# Fv variants against a Roseobacter lipocalin

The binder covers a polar, heavily charged face of its target, where strands and loops display arginines, aspartates and glutamates around a small greasy patch, and a short helical stretch adds glutamine and serine. The target is a lipocalin/cytosolic fatty-acid binding domain-containing protein from Roseobacter. The binder is an antibody Fv with a heavy chain (HC) and a light chain (LC). Every structure and outcome below was computed; none was measured in an assay.

Target sequence: MKRLARGLALFLLAACASESVPGFRDTSVPITATTRFSPQSFSGRWQVIAAYPSALFPSCAGQQWFADLDAEPAQLTVRCGSSGVYEVPVAVDARGVLQLESAELNRPARAFWVMWMDEEARTAVVGTPGGELGWILNRDRALRPDRLEAAREIMAFNGYDVTRLQRAEP

Starting design, HC and LC: VH: QVQLVQSGAEVKKPGASVKVSCKASGYTFTSKEIQWVRQAPGQGLEWMGEINPYSGSTEYTENFKDRVTMTRDTSTSTVYMELSSLRSEDTAVYYCARLKFSRTPAILFDVWGQGTLVTVSS VL: DIQMTQSPSSLSASVGDRVTITCGASENIYNDLNWYQQKPGKAPKLLIYGADNLEDGVPSRFSGSGSGTDFTLTISSLQPEDFATYYCQNLYDTPYTFGQGTKVEIK

Modelled complex:
């Protein structure tokens, strides 16, 4: 029965296409967390300088993160320009891993690893073990080109494909 | 009660330096950034820069980056702003202010020091 | 740098008047704008944060509105203690620039 066989093939292709969200990193490379992390050094406001495009997390012009990691409960708030505010409770461990309390994210995408932070805690690089998400964050909207390149190199060291990283619009 | 208490008025000659102190009390000193703002007589407010008391990290505006140094002493809960190569146009009241995070979310300068008058005259 | 422009630079009003002060940003600052009141010889006092949030202890006759590049501070019924200079401030990005101020004087 030719129609049934073609219908099953199309159904199987649709099922296969819906089973995965592509990651942006080679997961055979270990993800690392920075030893410079503390709740105090990461707390405050971050401008999103660059991000991987994903439907798993808000994406917009003028995106900012507000980390309140000294508070009980600790919280990450994402403001997506004029589009909305997304409040996410977090649990924070000593390695700089933020465990997000979000039912919409799959489990690997709920663990935000602060992979790098400069000595002054003004620039940070954040990723997920599965590579579904990744960001370059800075306290200021402007980031010197040499510091941006250093941040991109950190992403690459942790297995990310930096050719797919997109500059955020202010 | 949260307070920022600044050092007293200063009179300086052109070319000298001034170091203004801002002592914090009533909160965890290292948890909130301190801003410096000046106001020339009869003029508006000018943001000069900020210091993170936890890390010691600073940011200065272009106008001041070559002449200003901000430091902190965590043992005394005090920040300092030093302005060098003083000119007559540096005559102003210098304020420190605390940056606070609000969960709305927003950042704001919620507590201000009383101000320090610096007069630069020959 | 983000420039903040207040209008008017000064105004005269009577007790009981509705007063409106505007603030324009040179680029989109979303809702990252604060309003301050300053009386002679005193430090600025925060009135409004995040464009429209009233600071604790500030009378409800003060309100803020706007987003993007156009913002407004309103005093619904001016009181004797409200004669002061008012400043807006950008909090979106450094430098955290202020408007030039609006002096509210007795008519």
């Amino acid at each position: 029965m030719k129609r049934l066989a073609r219908g099953l093939a199309l159904f199987l292709l649709a099922a296969c296409a819906s089973e995965s969200v592509p990651g942006f990193r080679d997961t055979s490379v270990p993800i690392t967390a920075t030893t410079r992390f503390s709740p105090q050094s990461f707390s405050g406001r971050w401008q999103v300088i660059a991000a991987y495009p994903s439907a798993l997390f808000p994406s917009c012009a003028g995106q900012q993160w507000f980390a309140d990691l000294d508070a009980e409960p600790a919280q990450l708030t994402v403001r997506c320009g004029s589009s909305g505010v997304y409040e996410v409770p977090v649990a924070v461990d000593a390695r700089g891993v933020l465990q997000l309390e979000s039912a919409e994210l799959n489990r690997p995408a709920r663990a935000f690893w602060v992979m790098w932070m400069d000595e002054e805690a003004r620039t940070a690089v954040v990723g997920t073990p599965g590579g579904e998400l990744g960001w370059i964050l800075n306290r200021d909207r402007a980031l010197r080109p040499d510091r941006l390149e250093a941040a991109r190199e950190i992403m690459a060291f942790n297995g990310y494909d930096v050719t797919r990283l997109q500059r955020a619009e202010p | 009660q949260v307070q920022l208490v600044q050092s007293g008025a200063e009179v300086k000659k052109p070319g000298a330096s001034v170091k203004v102190s801002c002592k914090a009390s009533g909160y965890t000193f290292t948890s909130k950034e301190i801003q410096w703002v000046r106001q020339a007589p009869g003029q508006g407010l000018e943001w000069m820069g900020e210091i993170n008391p936890y890390s010691g990290s600073t940011e200065y505006t272009e106008n001041f980056k070559d002449r200003v140094t901000m430091t902190r002493d965590t043992s005394t809960s005090t920040v300092y702003m030093e302005l060098s190569s003083l000119r007559s146009e540096d005559t102003a009241v210098y304020y420190c202010a605390r940056l606070k995070f609000s969960r709305t979310p927003a950042i704001l300068f919620d507590v201000w020091g009383q101000g320090t008058l610096v007069t630069v005259s020959s | 740098d983000i420039q903040m422009t207040q209008s008017p630079s000064s105004l005269s009003a009577s007790v009981g008047d509705r007063v409106t002060i505007t603030c324009g940003a040179s680029e989109n600052i979303y809702n990252d704008l604060n309003w301050y009141q300053q009386k002679p010889g005193k430090a600025p006092k925060l009135l409004i944060y995040g464009a429209d949030n009233l600071e604790d202890g500030v009378p409800s006759r003060f309100s803020g509105s706007g987003s993007g590049t156009d913002f407004t501070l309103t005093i619904s019924s001016l009181q004797p203690e409200d004669f002061a200079t008012y400043y807006c401030q950008n909090l979106y990005d450094t430098p955290y620039t202020f408007g030039q101020g609006t002096k509210v004087e007795i008519k």

Residues are numbered sequentially along each chain, not by an antibody scheme. In the starting model, HC Glu50 and Glu59 paired with the target's Arg122, HC Arg103 with its Asp68, and LC Asp32 with its Arg79. HC Phe101 and Pro105 sat against the target's Phe66. Each variant was built on the best design so far, called the baseline.

## 1. HC Tyr54Asn

HC Tyr54Asn, in CDR-H2 of the starting design, was predicted to be beneficial and became the baseline. Tyr54 had hydrogen-bonded to the target's Ser38 and lain against its Gln40 and Ser41. Asn54 kept only a marginal contact with Gln40. The contacts do not explain the gain, since the favored residue made fewer of them.

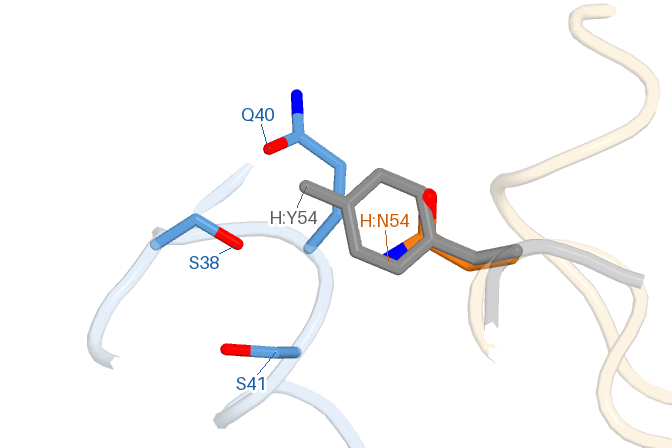
HC Tyr54Asn with the target's Ser38, Gln40 and Ser41; the old side chain is gray, the new one orange and the target's residues blue. The close-ups each come from a single predicted structure, whose polar contacts are dashed; some don't hold up in repeat predictions, and the text doesn't count them.

## 2. HC Asn52Phe

HC Asn52Phe, also in CDR-H2, was predicted to be neutral, so the baseline stood. Asn52 had no lasting contact with the target, and Phe52 only grazed the target's Arg139. Nearby, HC Glu50 gained a salt bridge with the target's Arg122. The ring probably added little because it found no apolar surface to cover in this pose.

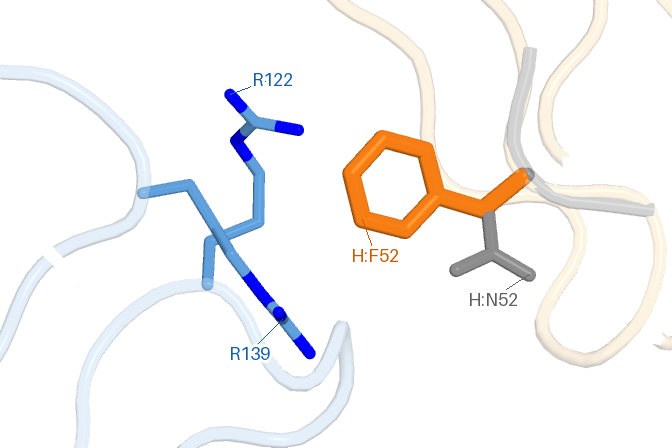
HC Asn52Phe with the target's Arg122 and Arg139.

## 3. HC Glu33Tyr + Asn52Phe

HC Glu33Tyr + Asn52Phe paired a CDR-H1 edit with the previous CDR-H2 edit, and the variant fell far behind the baseline in the prediction. It was not carried forward. Neither Glu33 nor Asn52 had held a lasting contact with the target. The variant's modelled placement was too uncertain for its new contacts to be read. Asn52Phe alone had been neutral on this same baseline, so the trouble came with Glu33Tyr or with the two aromatics together; the contacts cannot say why.

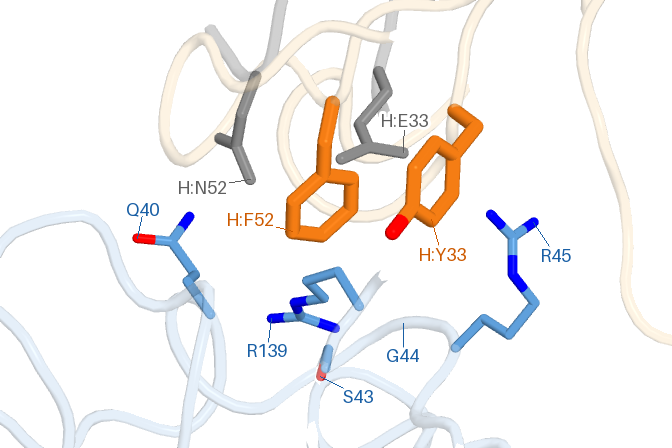
HC Asn52Phe and Glu33Tyr with the target's Gln40, Ser43, Gly44, Arg45 and Arg139.

## 4. HC Ser55Gly + HC Arg103Leu + LC Thr94Arg

HC Ser55Gly + HC Arg103Leu + LC Thr94Arg, spread over CDR-H2, CDR-H3 and CDR-L3, was expected to reduce affinity sharply, and the baseline was kept. Ser55 had only brushed the target's Glu120, and LC Thr94 had hydrogen-bonded to its Asp140. Arg103 had done much more: a salt bridge with the target's Asp68 and hydrogen bonds to Gln75 and to the backbone of Pro73. Leucine can form neither kind of bond with its side chain, which may have contributed. With no dependable pose and three edits at once, the loss cannot be assigned.

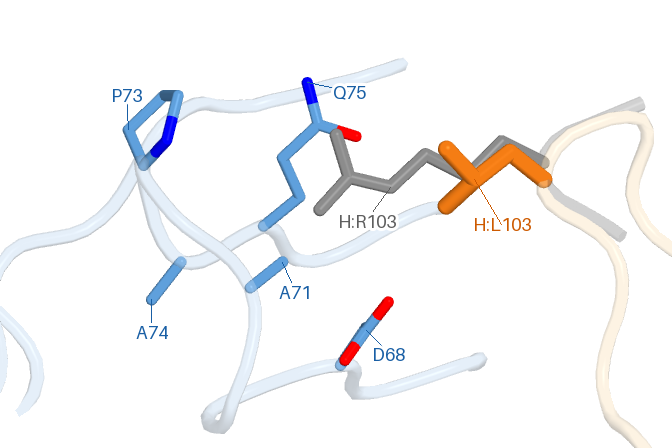
HC Arg103Leu with the target's Asp68, Ala71, Pro73, Ala74 and Gln75.

## 5. HC Asn52Phe + HC Phe101Val + LC Thr94Lys

HC Asn52Phe + HC Phe101Val + LC Thr94Lys came out far ahead in the prediction and became the baseline. In CDR-H2, Phe52 now rested on the target's Ser41 and Ala121. In CDR-H3, Val101 kept the contact with the target's Phe66 that Phe101 had made and added Gly44. In CDR-L3, Lys94 replaced a hydrogen bond to the target's Asp140 with a salt bridge, despite lying near the positive Arg122. HC Thr28 and Ser31 also gained contacts with the target's Asp70 and Gln40 respectively, while LC Tyr92 left Gln64. The opposite charges of Lys94 and Asp140 plausibly helped, but the three edits were not separated.

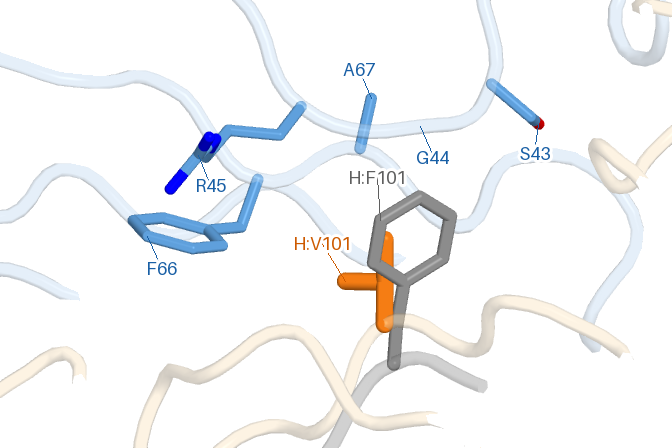
HC Phe101Val with the target's Ser43, Gly44, Arg45, Phe66 and Ala67.

## 6. HC Thr30Leu + Arg103Thr

HC Thr30Leu + Arg103Thr, in CDR-H1 and CDR-H3, was predicted to be deleterious, and the baseline did not change. Residue 30 skimmed the target's Gln40 before and after. Arg103 had by now formed a salt bridge with the target's Glu87 while lying against Gln75. Thr103 hydrogen-bonded to Gln75 and, through its backbone, to Thr77, but the salt bridge was gone. HC Thr28 also lost its hydrogen bond to the target's Asp70. Threonine's short side chain may not have replaced all that arginine offered, though Thr30Leu could have contributed.

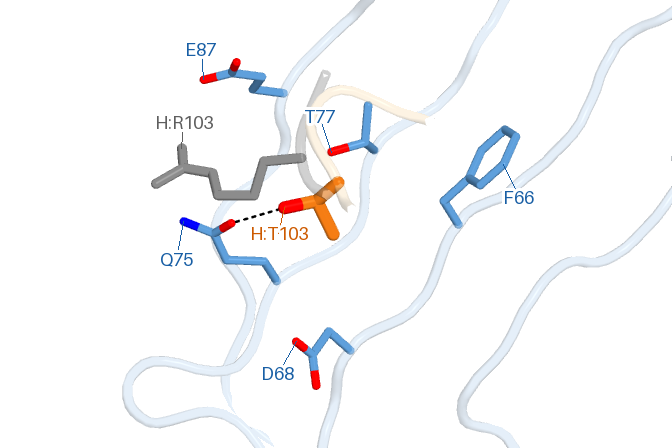
HC Arg103Thr with the target's Phe66, Asp68, Gln75, Thr77 and Glu87.

## 7. HC Glu50Ser + Val101Ile + Ile107Lys

HC Glu50Ser + Val101Ile + Ile107Lys, one edit in CDR-H2 and two in CDR-H3, was expected to reduce affinity by a wide margin. The baseline stayed in place. Glu50 had paired with the target's Arg122, Val101 had covered Gly44 and Phe66, and Ile107 had lain on Arg45 and Phe66. The new pose was too unsure to show what replaced these contacts. Lysine at 107 would put a positive charge where an apolar side chain had met Phe66 and the positive Arg45, a likely but unisolated cause.

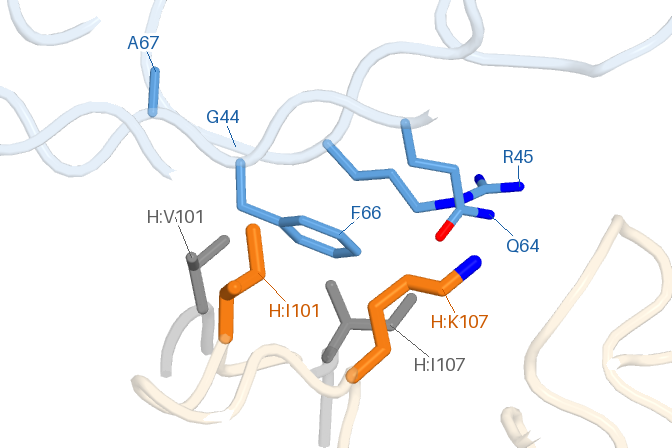
HC Val101Ile and Ile107Lys with the target's Gly44, Arg45, Gln64, Phe66 and Ala67.

## 8. HC Asn54Tyr

HC Asn54Tyr, which restored the original CDR-H2 residue, made next to no difference in the prediction, and the baseline was retained. Asn54 had lain against the target's Ser41; Tyr54 reached both Gln40 and Ser41. Meanwhile, HC Thr28 lost its hydrogen bond to the target's Asp70. The extra contact and the lost bond may have offset each other. The advantage asparagine had shown in the starting design did not reappear here.

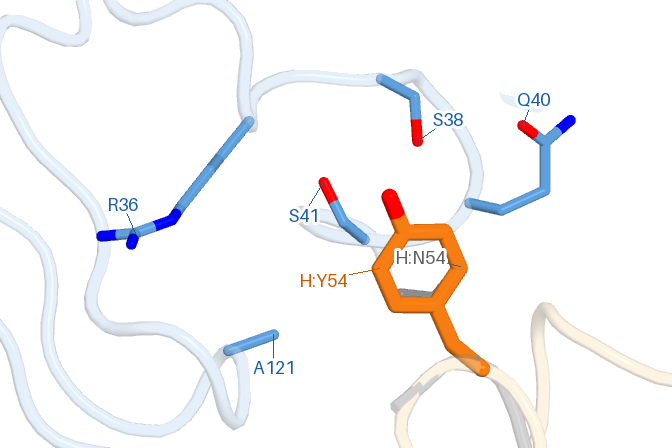
HC Asn54Tyr with the target's Arg36, Ser38, Gln40, Ser41 and Ala121.

## 9. HC Glu33Tyr + LC Tyr30Glu

HC Glu33Tyr + LC Tyr30Glu, in CDR-H1 and CDR-L1, was expected to enhance affinity and became the baseline. HC Tyr33 came only lightly near the target's Ala121 and Arg139, where Glu33 had made no lasting contact. LC Tyr30 had touched the target's Gly62, Gly81 and Pro170, with a hydrogen bond to the backbone of Pro170; Glu30 instead formed a salt bridge with Arg79. LC Tyr92 gained hydrogen bonds to the target's Arg141. Against this, HC Glu50 and LC Glu27 lost their salt bridges with Arg122 and Arg141. The new charge pair at Arg79 is the likelier source of the gain, though the edits were not tested apart.

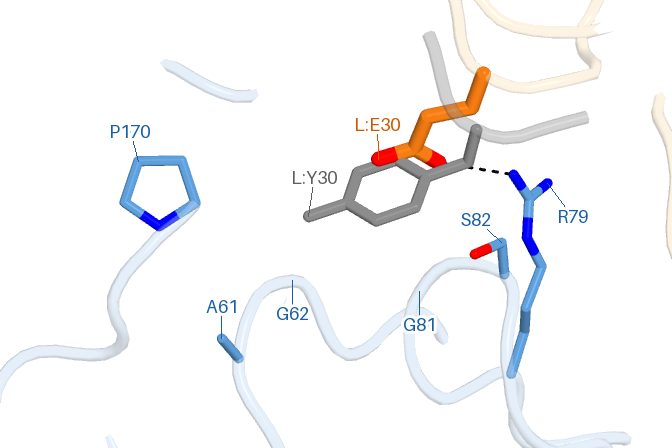
LC Tyr30Glu with the target's Ala61, Gly62, Arg79, Gly81, Ser82 and Pro170.

## 10. HC Thr30Gln + HC Ser55Tyr + LC Asn31Gln

HC Thr30Gln + HC Ser55Tyr + LC Asn31Gln, in CDR-H1, CDR-H2 and CDR-L1, came out behind in the prediction, leaving the baseline as it was. HC Gln30 skimmed the target's Gln40 just as Thr30 had. Ser55 had hydrogen-bonded to the backbone of the target's Glu120; Tyr55 bonded to the backbone of Arg36 instead and spread over Glu120 and Ala121. LC Asn31 had hydrogen-bonded to the target's Arg79, and Gln31 made no stable contact. HC Arg103 also lost its salt bridge with Glu87. Losing a polar partner for Arg79 may have hurt, but the edits were not separated.

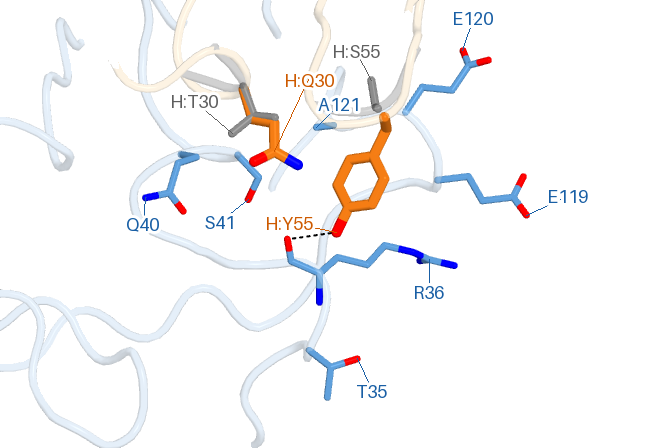
HC Ser55Tyr and Thr30Gln with the target's Thr35, Arg36, Gln40, Ser41, Glu119, Glu120 and Ala121.

## 11. HC Arg103Gln + LC Tyr92Phe

HC Arg103Gln + LC Tyr92Phe, in CDR-H3 and CDR-L3, was predicted to be neutral, and the baseline remained. Arg103 gave up its salt bridge with the target's Glu87, but Gln103 stayed on Gln75 and hydrogen-bonded to Thr77 and to the backbones of Phe66 and Thr77. LC Phe92 lost the side-chain hydrogen bond to Arg141 while keeping its backbone bond and its contact there. Glutamine's polar side chain probably compensated for the missing charge.

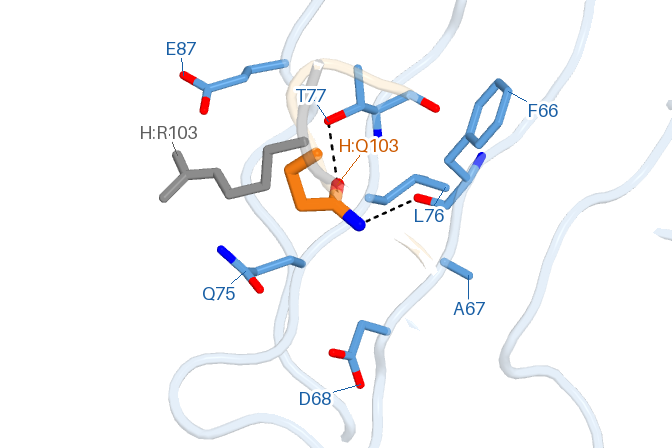
HC Arg103Gln with the target's Phe66, Ala67, Asp68, Gln75, Leu76, Thr77 and Glu87.

## 12. HC Ser31Leu + HC Val101Glu + LC Leu91Tyr

HC Ser31Leu + HC Val101Glu + LC Leu91Tyr, in CDR-H1, CDR-H3 and CDR-L3, was predicted to be strongly deleterious. The baseline was unchanged. Leu31 still touched the target's Gln40 and Asp70, and LC Tyr91 kept the backbone hydrogen bond to Arg45. Val101 had covered Gly44, Phe66 and Asp68; Glu101 held only Gly44 and a hydrogen bond to the backbone of Arg45. HC Arg103 turned to Asp68, and HC Thr28 lost its contacts with Gln40 and Asp70. A negative charge in place of an apolar side chain beside Phe66 and Asp68 is a plausible cause, but not an isolated one.

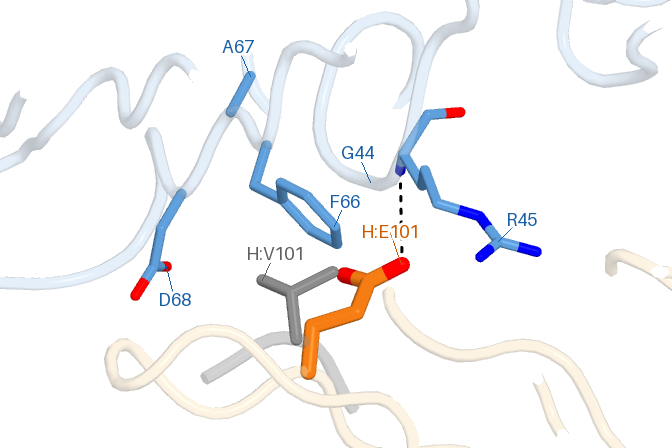
HC Val101Glu with the target's Gly44, Arg45, Phe66, Ala67 and Asp68.

## 13. LC Asp32Leu

LC Asp32Leu, in CDR-L1, was predicted to be neutral, and the baseline held. Asp32 had formed salt bridges with the target's Arg79 and Arg141; Leu32 merely lay against Arg79. LC Glu30 kept its own salt bridge with Arg79 and gained further contact with it. That remaining negative charge may be why the loss cost so little.

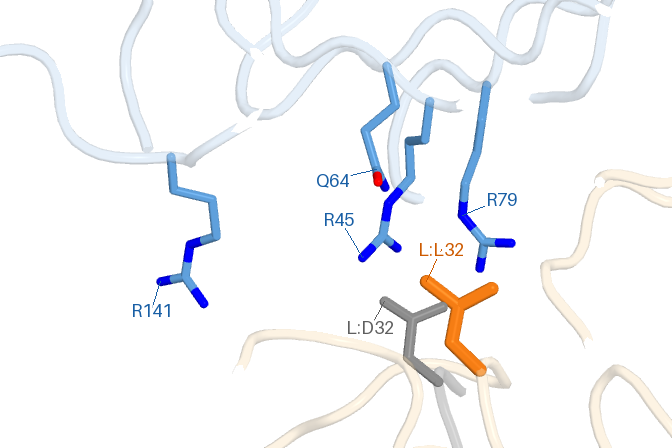
LC Asp32Leu with the target's Arg45, Gln64, Arg79 and Arg141.

## 14. HC Ser31Arg + HC Ser57Asp + LC Asn31Thr

HC Ser31Arg + HC Ser57Asp + LC Asn31Thr, in CDR-H1, CDR-H2 and CDR-L1, landed far behind in the prediction and was not carried forward. HC Arg31 formed a salt bridge with the target's Asp70, and Asp57 formed one with Arg122. However, HC Thr28 lost its contacts with Gln40 and Asp70, and LC Thr31 only grazed Arg79, where Asn31 had hydrogen-bonded. These losses may have mattered, but the contacts do not account for so large a drop.

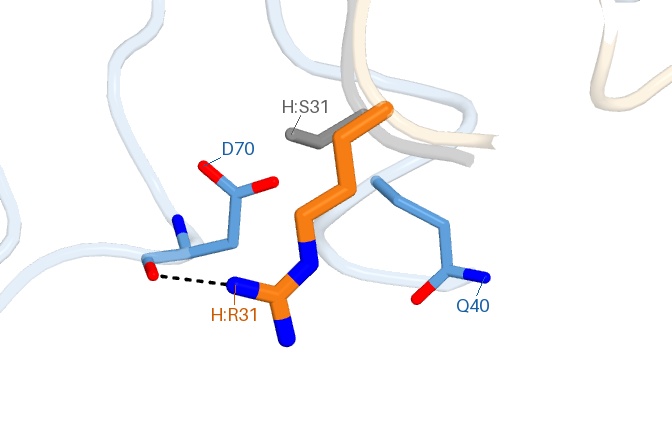
HC Ser31Arg with the target's Gln40 and Asp70.

## The final design

The overall best was the variant from trial 9, predicted to be far better than the starting design. It carried HC Glu33Tyr, Asn52Phe, Tyr54Asn and Phe101Val with LC Tyr30Glu and Thr94Lys, and its modelled interface was confident.

Final design, HC and LC: VH: QVQLVQSGAEVKKPGASVKVSCKASGYTFTSKYIQWVRQAPGQGLEWMGEIFPNSGSTEYTENFKDRVTMTRDTSTSTVYMELSSLRSEDTAVYYCARLKVSRTPAILFDVWGQGTLVTVSS VL: DIQMTQSPSSLSASVGDRVTITCGASENIENDLNWYQQKPGKAPKLLIYGADNLEDGVPSRFSGSGSGTDFTLTISSLQPEDFATYYCQNLYDKPYTFGQGTKVEIK

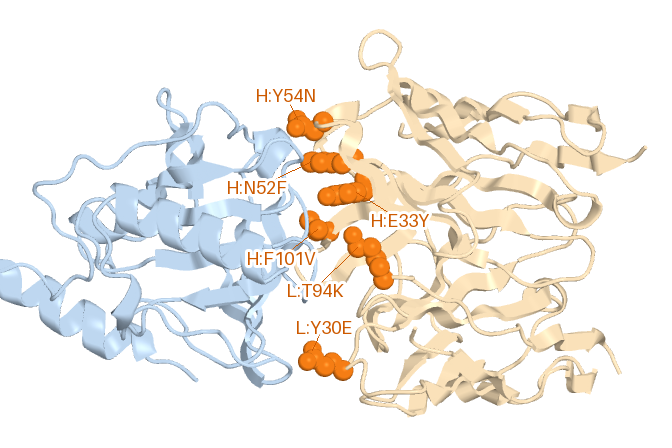
The whole final complex, with the target pale blue, the binder pale orange and the side chains that differ from the start as orange spheres.

## What this target wants from a binder

The predictions favored negative or polar LC side chains facing the target's Arg79. Glu30 arrived with a gain, and Asn31 added a hydrogen bond; both variants that replaced Asn31 lost ground, though always alongside other edits. Asp32 appeared dispensable once Glu30 was present. At LC 94, lysine suited the target's Asp140 within a strongly favored trio; arginine appeared only in a failed trio, so positive charge there is promising rather than proven.

Around the target's Phe66, the predictions favored apolar HC side chains: valine at 101, with Pro105 and Ile107 beside it. Charged replacements at 101 and 107 came with large predicted losses, always in company. HC 103 seemed to want a polar side chain long enough to reach its neighbors. Arginine and glutamine served about equally, while threonine and leucine appeared only in losing variants.

In CDR-H2, phenylalanine at HC 52 depended on context: neutral alone, but part of the largest gain when it met the target's Ser41 and Ala121. HC 54 accepted asparagine or tyrosine in the later design. HC Tyr33 was likewise context-dependent, appearing in both a large loss and a gain. Ser31 in CDR-H1 was best left alone on this evidence, since both variants that changed it fell far behind and lost Thr28's contacts, even when a new salt bridge formed. An added charge pair was therefore no guarantee of a better prediction.